The target is an actinomycete protein containing a pyridoxamine 5'-phosphate oxidase N-terminal domain: MTTFDALADEGFISLTTFRRSGVGVPTTVWVGRDGDALLVTTPRGSGKVKRLRRDPRVSMSPSGRLGKVEDDAPTVAGVGEILDDDTARERCNEILQEKYGLEYRVMMGLEKLGRKGDDNRVILQITRADPTA

The starting binder is an antibody Fv with a heavy and a light chain: VH: EVQLVQSGAEVKKPGASVKVSCKASGYTFTDYINHWVRQAPGQGLEWIGYIIPILGMITYRRKFQGRVTMTADTSTSTVYMELSSLRSEDTAVYYCARTNLSRYWVYLQYWGQGTLVTVSS VL: DVQVTQSPSSLSASVGDRVTITCRSSQSLNISILERRFSWYLHKPGKAPQLLIYEASKRYSGVPDRFSGSGSGTDFTLTISSLQPEDFATYYCQQADGDLVTFGQGTKVEIK

A model of the two together, with the target as the first chain:
Amino acid sequence: MTTFDALADEGFISLTTFRRSGVGVPTTVWVGRDGDALLVTTPRGSGKVKRLRRDPRVSMSPSGRLGKVEDDAPTVAGVGEILDDDTARERCNEILQEKYGLEYRVMMGLEKLGRKGDDNRVILQITRADPTA
Amino acid sequence: EVQLVQSGAEVKKPGASVKVSCKASGYTFTDYINHWVRQAPGQGLEWIGYIIPILGMITYRRKFQGRVTMTADTSTSTVYMELSSLRSEDTAVYYCARTNLSRYWVYLQYWGQGTLVTVSS
Amino acid sequence: DVQVTQSPSSLSASVGDRVTITCRSSQSLNISILERRFSWYLHKPGKAPQLLIYEASKRYSGVPDRFSGSGSGTDFTLTISSLQPEDFATYYCQQADGDLVTFGQGTKVEIK
């Protein structure tokens, strides 16, 4: 199992996306495995989505629930694609519900309660970065 | 400080129903998960199910499906568990337990004092 | 259905002894997720259960530091480093998995 593949077994990862300036912005996210890819759910209007539309590169590290990244944690590069279709959302929901169970269902339920409609989310499909590019 | 106060002991005949209440006193959470757990004499703790009132989510352990009903009155922070078609093996102390909803994993943080339900002919 | 097997079912110990109680989950999740879904409780007759350890290893507020939890994979352990008179009780582990909560069978810790 590679360092990239091992990230799917973490409870949380720190997902860094980049501003136009090159400054990295870390956010703590849940992560699921879908074949060779990692899946992340995020609100459509999030900063992550805005940044990824300009620059698809990401950097990832194992993280604690509150965003703590250990000093010796590995940093893994990836490329994020935004998927905004119902099939992708349904698949990601299935994967995350199996991995996180009740906590995922509660989080999604509270978000739905605070907003109208249930298509507010997009899915980030993250694949390995080309190591020589 | 959250304290959970349950209704008093009940004595029931086989085939009857019992309804136990669980109310938070003092400071209340509007976003909570309420579990019900019982302990029959000489036995361990047995989880029955949960209700999350603000989300309308309810789950029962399969063993109790069809005999248990959980309801809530969110305005008074009170949850009810009704168990029907009572049998002698339903004799137990029934506990409610709550946790404030969060991004944390589920654990049973606050416990009520317990309600003894005795089922006897 | 997830099974949680707790051992031993009972043990006899003296004040000052180190006590170890083990739980094994029948369903393996990755370590970080399963650890966060695992907790330990103390229960004395006539009283409500009390949370001791949550997220496998974190002591709840007011719990003495002689109580520690650890575990990885499917195996989880509660340790009492130096047993005190107030620690004679029944201990339960608990796992939450999916929509379900499962308790271990309990371990009664008795005075020798």

The site centres on a mostly helical stretch of the target from Glu98 to Leu113, joined by Ala8 to Phe12 and by Arg65. The heavy chain covers a greasy face made of target Leu102, Val106, Leu110 and Leu113, while the light chain meets more polar ground around target Asp9, Lys99, Tyr100 and Arg105.

Residues are numbered sequentially along each chain, not by an antibody scheme. All structures and binding effects here are computed, not measured. Each mutant is built on and compared with the template, meaning the best design so far.

Does the heavy L101Y mutant lose affinity for the target? Yes, it is predicted to, and the template stays. The leucine, in CDR-H3, rests against target Val106, whereas the tyrosine version has no reliable pose. A larger, polar-tipped ring may fit this nonpolar spot poorly.

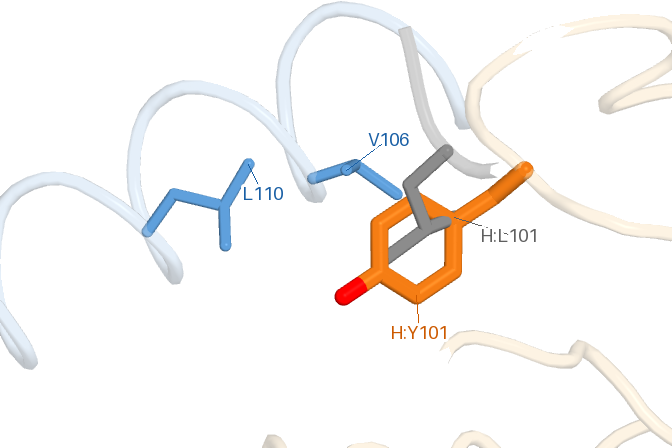
Heavy L101Y beside target Val106 and Leu110, with the old side chain gray, the new one orange and the target's residues blue. Each close-up shows one of several predicted models, with close polar atoms joined by dashes; the text follows the consensus of the predictions, so the two can differ.

Does heavy W105P with light R37Y gain or lose affinity? It gains predicted affinity and becomes the template. In CDR-H3, proline settles against target Glu103, which tryptophan only grazed. In CDR-L1, tyrosine keeps arginine's packing and backbone hydrogen bond with target Tyr100 and adds a hydrogen bond to Glu103. Either substitution could be responsible.

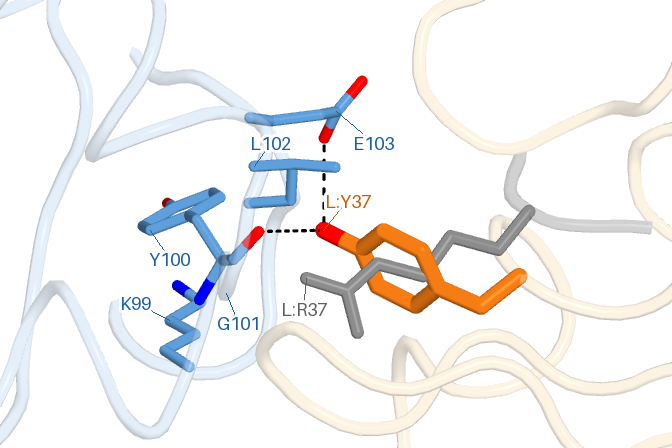
Light R37Y with target Lys99 through Glu103.

How does light D99L fare against the template? Far worse in the prediction, so it is dropped. This CDR-L3 aspartate forms a salt bridge with target Arg105, and with leucine no dependable pose emerges. Leucine is similar in shape but uncharged, which suggests that the charge pairing matters.

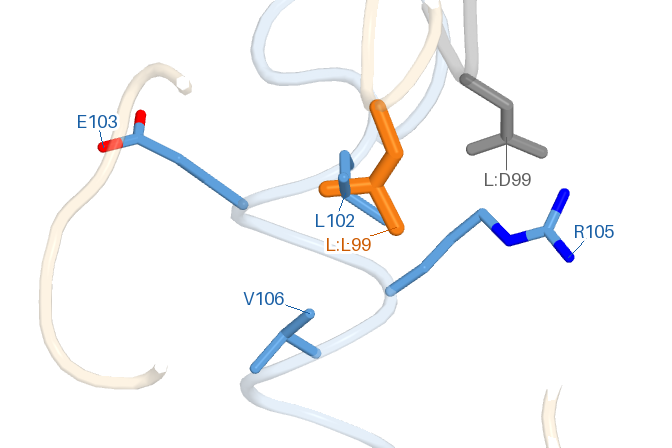
Light D99L laid onto the template's pose, near target Leu102, Glu103, Arg105 and Val106.

Is binding increased, decreased or unchanged by light L29H with light Y37W? Predicted binding is about unchanged, and the template stands. Light residue 29 only brushes target Glu98 either way. Tryptophan gives up the tyrosine's hydrogen bonds but lies against target Lys99 and Tyr100, so broad aromatic packing may compensate.

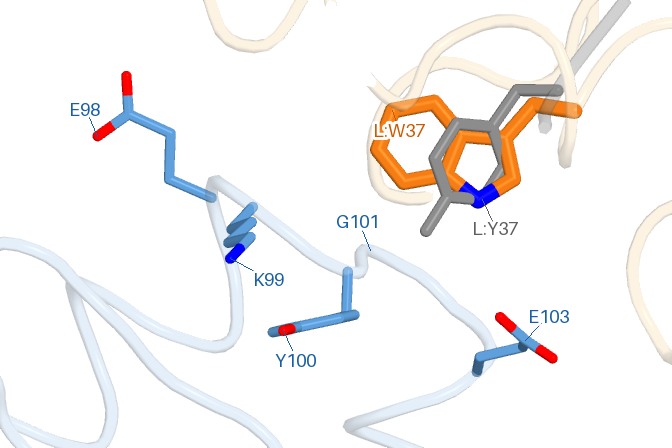
Light Y37W among target Glu98, Lys99, Tyr100 and Glu103.

Does light N30Y with light I33V cost affinity? No, modelled affinity is preserved, though the pair is not adopted. Within CDR-L1, tyrosine extends the asparagine's contact with target Lys99 to Glu98, and valine touches Lys99 as isoleucine did. Elsewhere, heavy Ile33 slips off target Leu102.

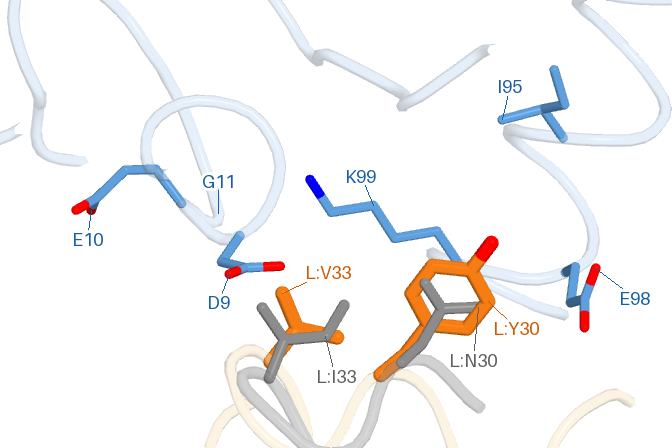
Light N30Y and I33V near target Asp9, Gly11, Glu98 and Lys99.

Is affinity gained or lost when heavy Y104V accompanies light N30Y? A gain is predicted, and both enter the template. The CDR-H3 valine meets target Glu103, where the old tyrosine had no lasting contact, and light Tyr30 again spans target Glu98 and Lys99. Heavy Leu101 now reaches target Leu110, and heavy Pro105 reaches Leu102 and Val106. CDR-H3 may be sitting more snugly on the helix, though neither substitution is tested alone.

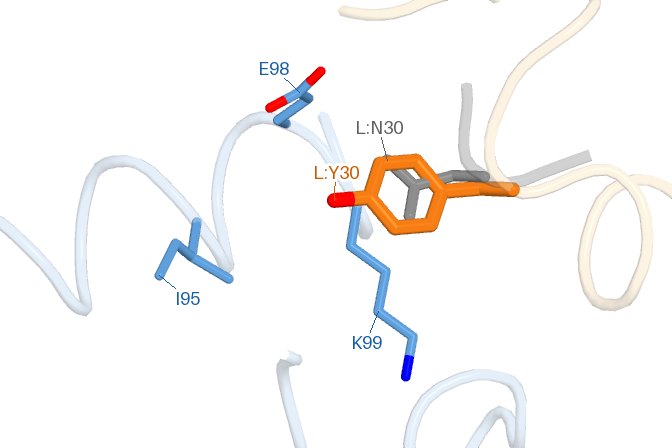
Light N30Y beside target Ile95, Glu98 and Lys99.

How does light A96Y compare with the template? It is computed to fare far worse and is discarded. The CDR-L3 alanine makes no consistent target contact, yet the tyrosine mutant cannot be placed with confidence. Lost contacts cannot explain this; perhaps the ring crowds the neighbouring loops.

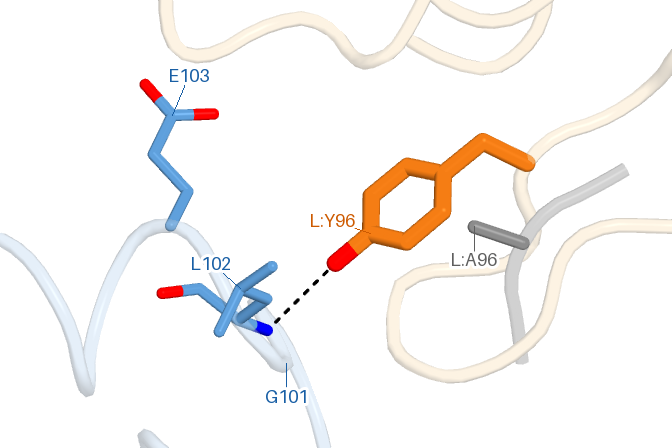
Light A96Y with target Gly101, Leu102 and Glu103.

Does light I33V alone raise binding, lower it or leave it unchanged? It leaves predicted binding about the same, and isoleucine stays. Isoleucine leans on target Lys99, while the shorter valine just skims Gly11, Lys99 and Tyr100. Losing one carbon seems tolerable here.

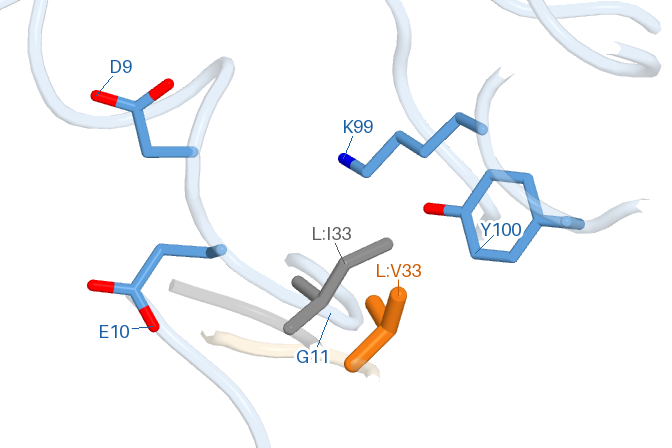
Light I33V near target Gly11, Lys99 and Tyr100.

Does the light Y37Q mutant lose affinity? Yes, computed affinity falls, so tyrosine is kept. The tyrosine both packs against and hydrogen-bonds to target Tyr100 and Glu103, while glutamine holds neither steadily. Glutamine can form hydrogen bonds, but probably lacks the flat, rigid surface that tyrosine and tryptophan share.

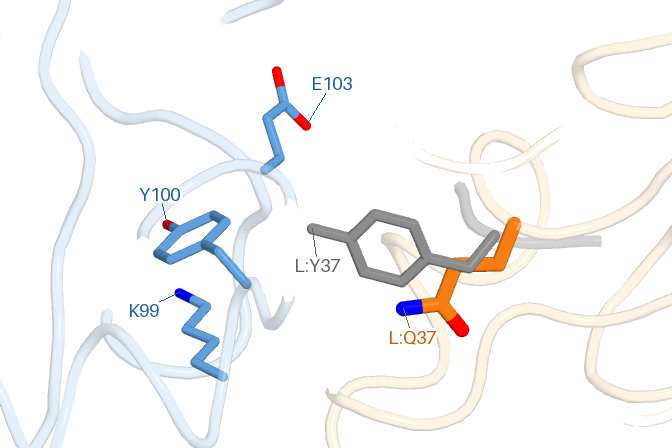
Light Y37Q with target Lys99, Tyr100 and Glu103.

Does light Y37E gain or lose affinity? It is predicted to lose a great deal and is set aside. Glutamate trades the tyrosine's contacts for a glancing touch on target Lys99, and heavy Leu101 and Pro105 lose packing too. Repulsion from target Glu103 could explain why it does worse than neutral glutamine.

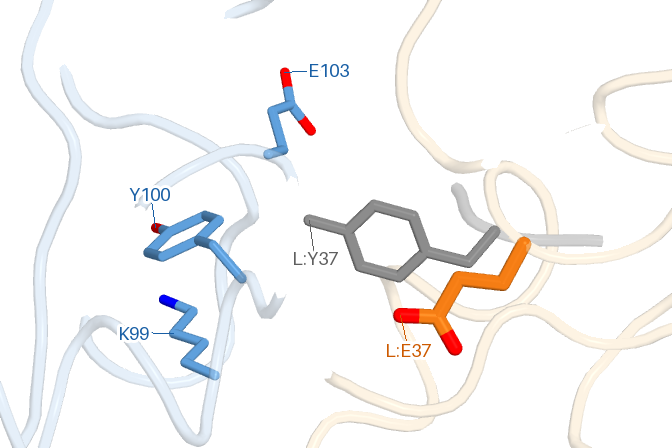
Light Y37E with target Lys99, Tyr100 and Glu103.

How does light S32K fare against the template? Better, by prediction, and it is carried forward. The CDR-L1 serine hydrogen-bonds to the backbone of target Asp9, whereas the longer, positive lysine lies along Glu10 and forms a salt bridge with it. That pairing apparently outweighs the lost bond and some lost heavy-chain packing on target Leu102.

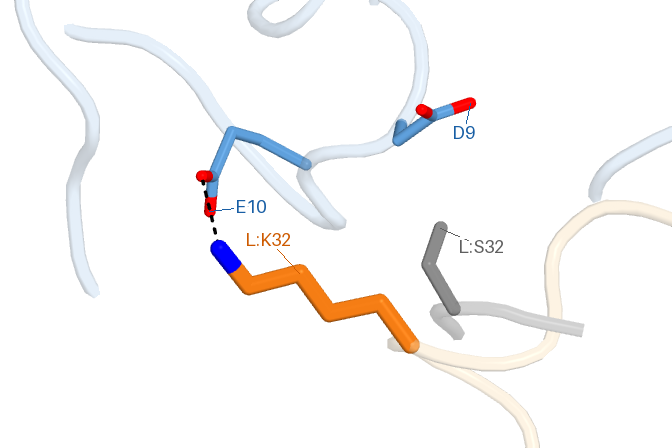
Light S32K beside target Asp9 and Glu10.

Is binding increased, decreased or unchanged by heavy I52L with light I33A? Modelled binding is decreased, and neither is kept. Heavy residue 52, in CDR-H2, hardly reaches the target in either form. Light Ile33 nestles among target Gly11, Lys99 and Tyr100, while alanine makes only faint contact with Asp9 and Lys99. Alanine may be too small for that niche, but the two effects are not separated.

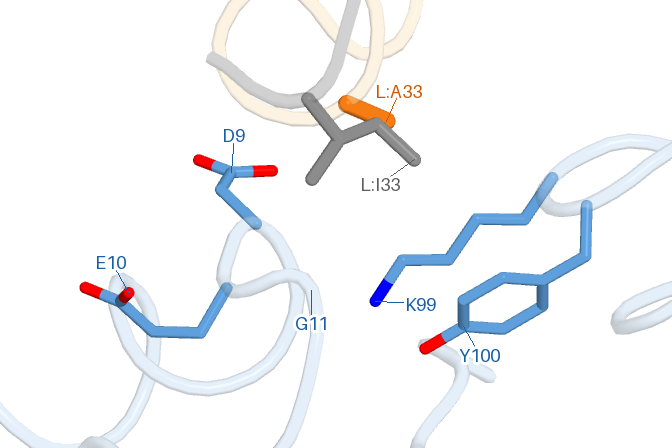
Light I33A near target Asp9, Gly11, Lys99 and Tyr100.

Does heavy P105S with light Y30N lose affinity? Yes, the predicted loss is large, and the template holds. Proline presses on target Glu103 and Val106, while serine keeps no stable contact. Light residue 30 touches target Lys99 either way. Losing proline's packing and stiffness is a plausible cause, although the light substitution may contribute.

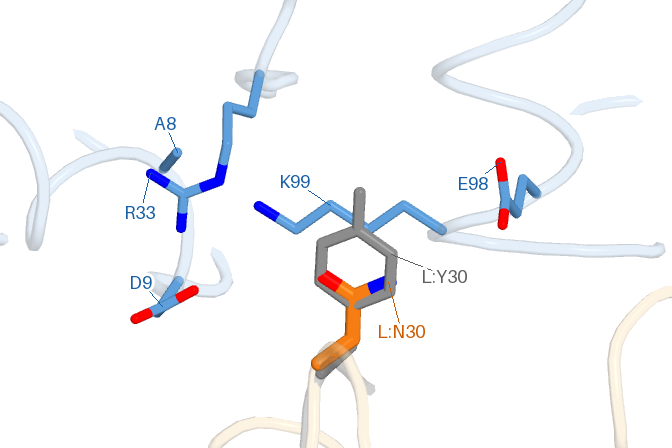
Light Y30N near target Asp9, Glu98 and Lys99.

Is affinity gained or lost with light Y30E and light K32N? Much is lost in the prediction, so both are dropped. Glutamate leaves target Lys99 and only grazes Asp9, while asparagine swaps the salt bridge to target Glu10 for a hydrogen bond to the Asp9 backbone. Together they make CDR-L1 more negative, which probably suits this acidic patch poorly.

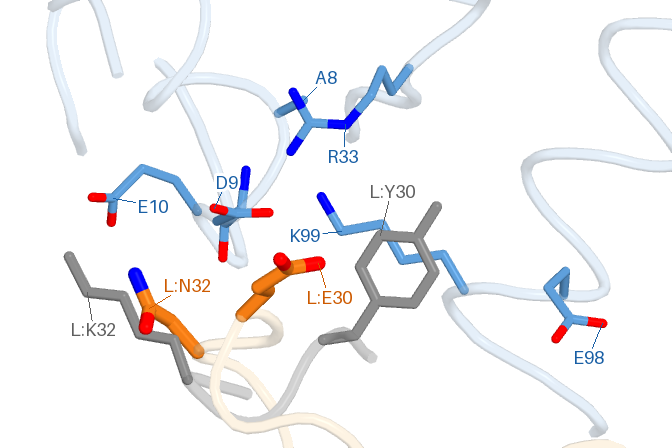
Light Y30E and K32N near target Asp9, Glu10, Glu98 and Lys99.

How does heavy L55D with light D99F compare with the template? It is predicted to fare far worse and goes no further. The CDR-H2 leucine covers target Val106, Gly109, Leu110 and Leu113, and light Asp99 pairs with target Arg105. The mutant has no trustworthy pose, but placing a charge on a greasy patch and removing a salt bridge could each be costly.

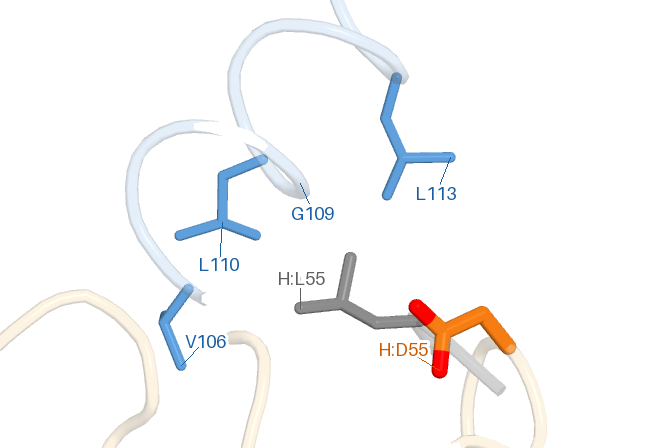
Heavy L55D laid onto the template's pose, with target Val106, Gly109, Leu110 and Leu113.

Does heavy T59W raise binding, lower it or leave it unchanged? Computed binding is about unchanged, so threonine remains. Both side chains scarcely reach target Arg105 from CDR-H2. Heavy Tyr50 gains a hydrogen bond to that arginine and heavy Ile33 meets target Leu102, without evident benefit.

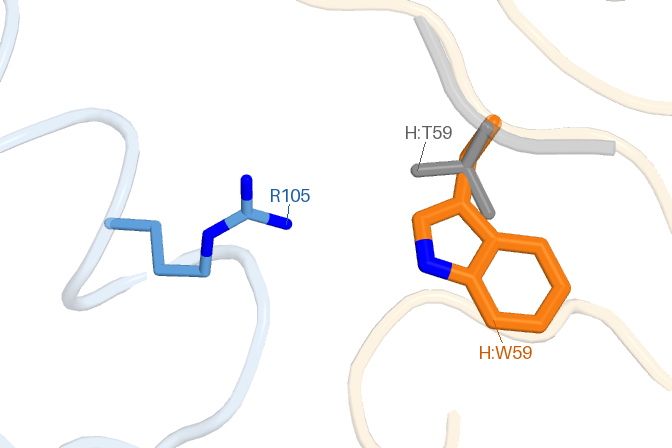
Heavy T59W beside target Arg105.

Does heavy L101N with light Y37V lose affinity? Yes, predicted affinity drops sharply, and the template stays. Polar asparagine only skims target Val106 and Leu110, where leucine sat closely, and valine keeps none of the tyrosine's hold on target Tyr100 and Glu103. Both losses may count, since single substitutions at each position also fared worse.

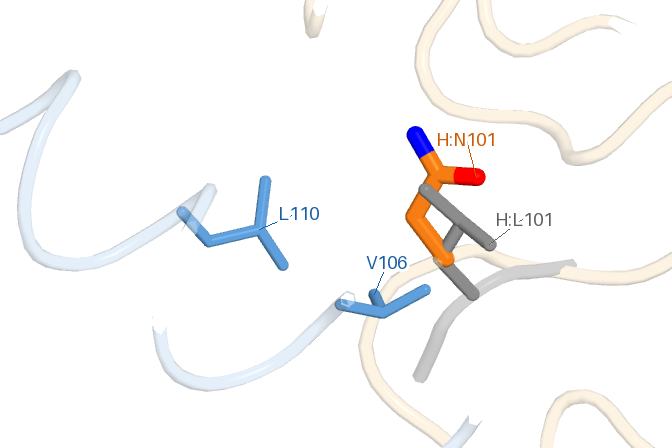
Heavy L101N beside target Val106 and Leu110.

The best design overall carries heavy Y104V and W105P with light N30Y, S32K and R37Y: VH: EVQLVQSGAEVKKPGASVKVSCKASGYTFTDYINHWVRQAPGQGLEWIGYIIPILGMITYRRKFQGRVTMTADTSTSTVYMELSSLRSEDTAVYYCARTNLSRVPVYLQYWGQGTLVTVSS VL: DVQVTQSPSSLSASVGDRVTITCRSSQSLYIKILERYFSWYLHKPGKAPQLLIYEASKRYSGVPDRFSGSGSGTDFTLTISSLQPEDFATYYCQQADGDLVTFGQGTKVEIK

It is predicted to bind far better than the starting antibody, with moderate confidence in the modelled interface.

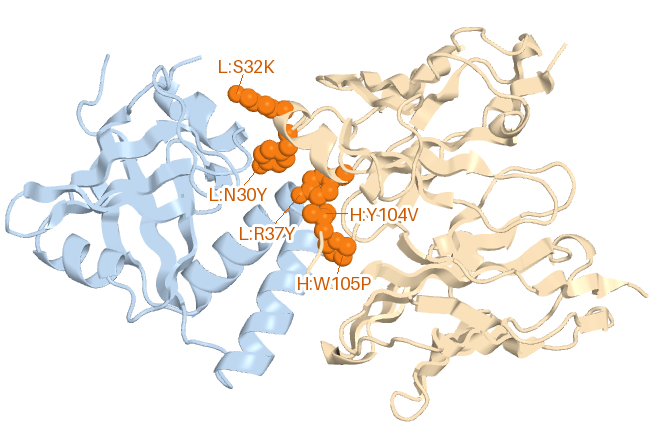
The whole final complex, with the target pale blue, the binder pale orange and the side chains that differ from the start as orange spheres.

So what does this target want from a binder? Along its helix, the predictions favor nonpolar side chains of modest size: heavy Leu55 and Leu101 over target Val106 and Leu110, and heavy Val104 and Pro105 near target Glu103. The last two each arrived with a light-chain substitution, so their separate worth is uncertain. On the light chain, they favor an aromatic ring at 37 beside target Tyr100, isoleucine or valine at 33, and complementary charges, with light Asp99 facing target Arg105 and light Lys32 facing target Glu10. Light Tyr30 fits against target Lys99, though it shows no independent gain.

The predictions argue against removing those salt bridges, putting tyrosine's bulk at light 96 or heavy 101, and trading the ring at light 37 for glutamine or, especially, glutamate. Paired substitutions also cast doubt on polar residues at heavy 55, 101 and 105, an acid at light 30, and alanine at light 33.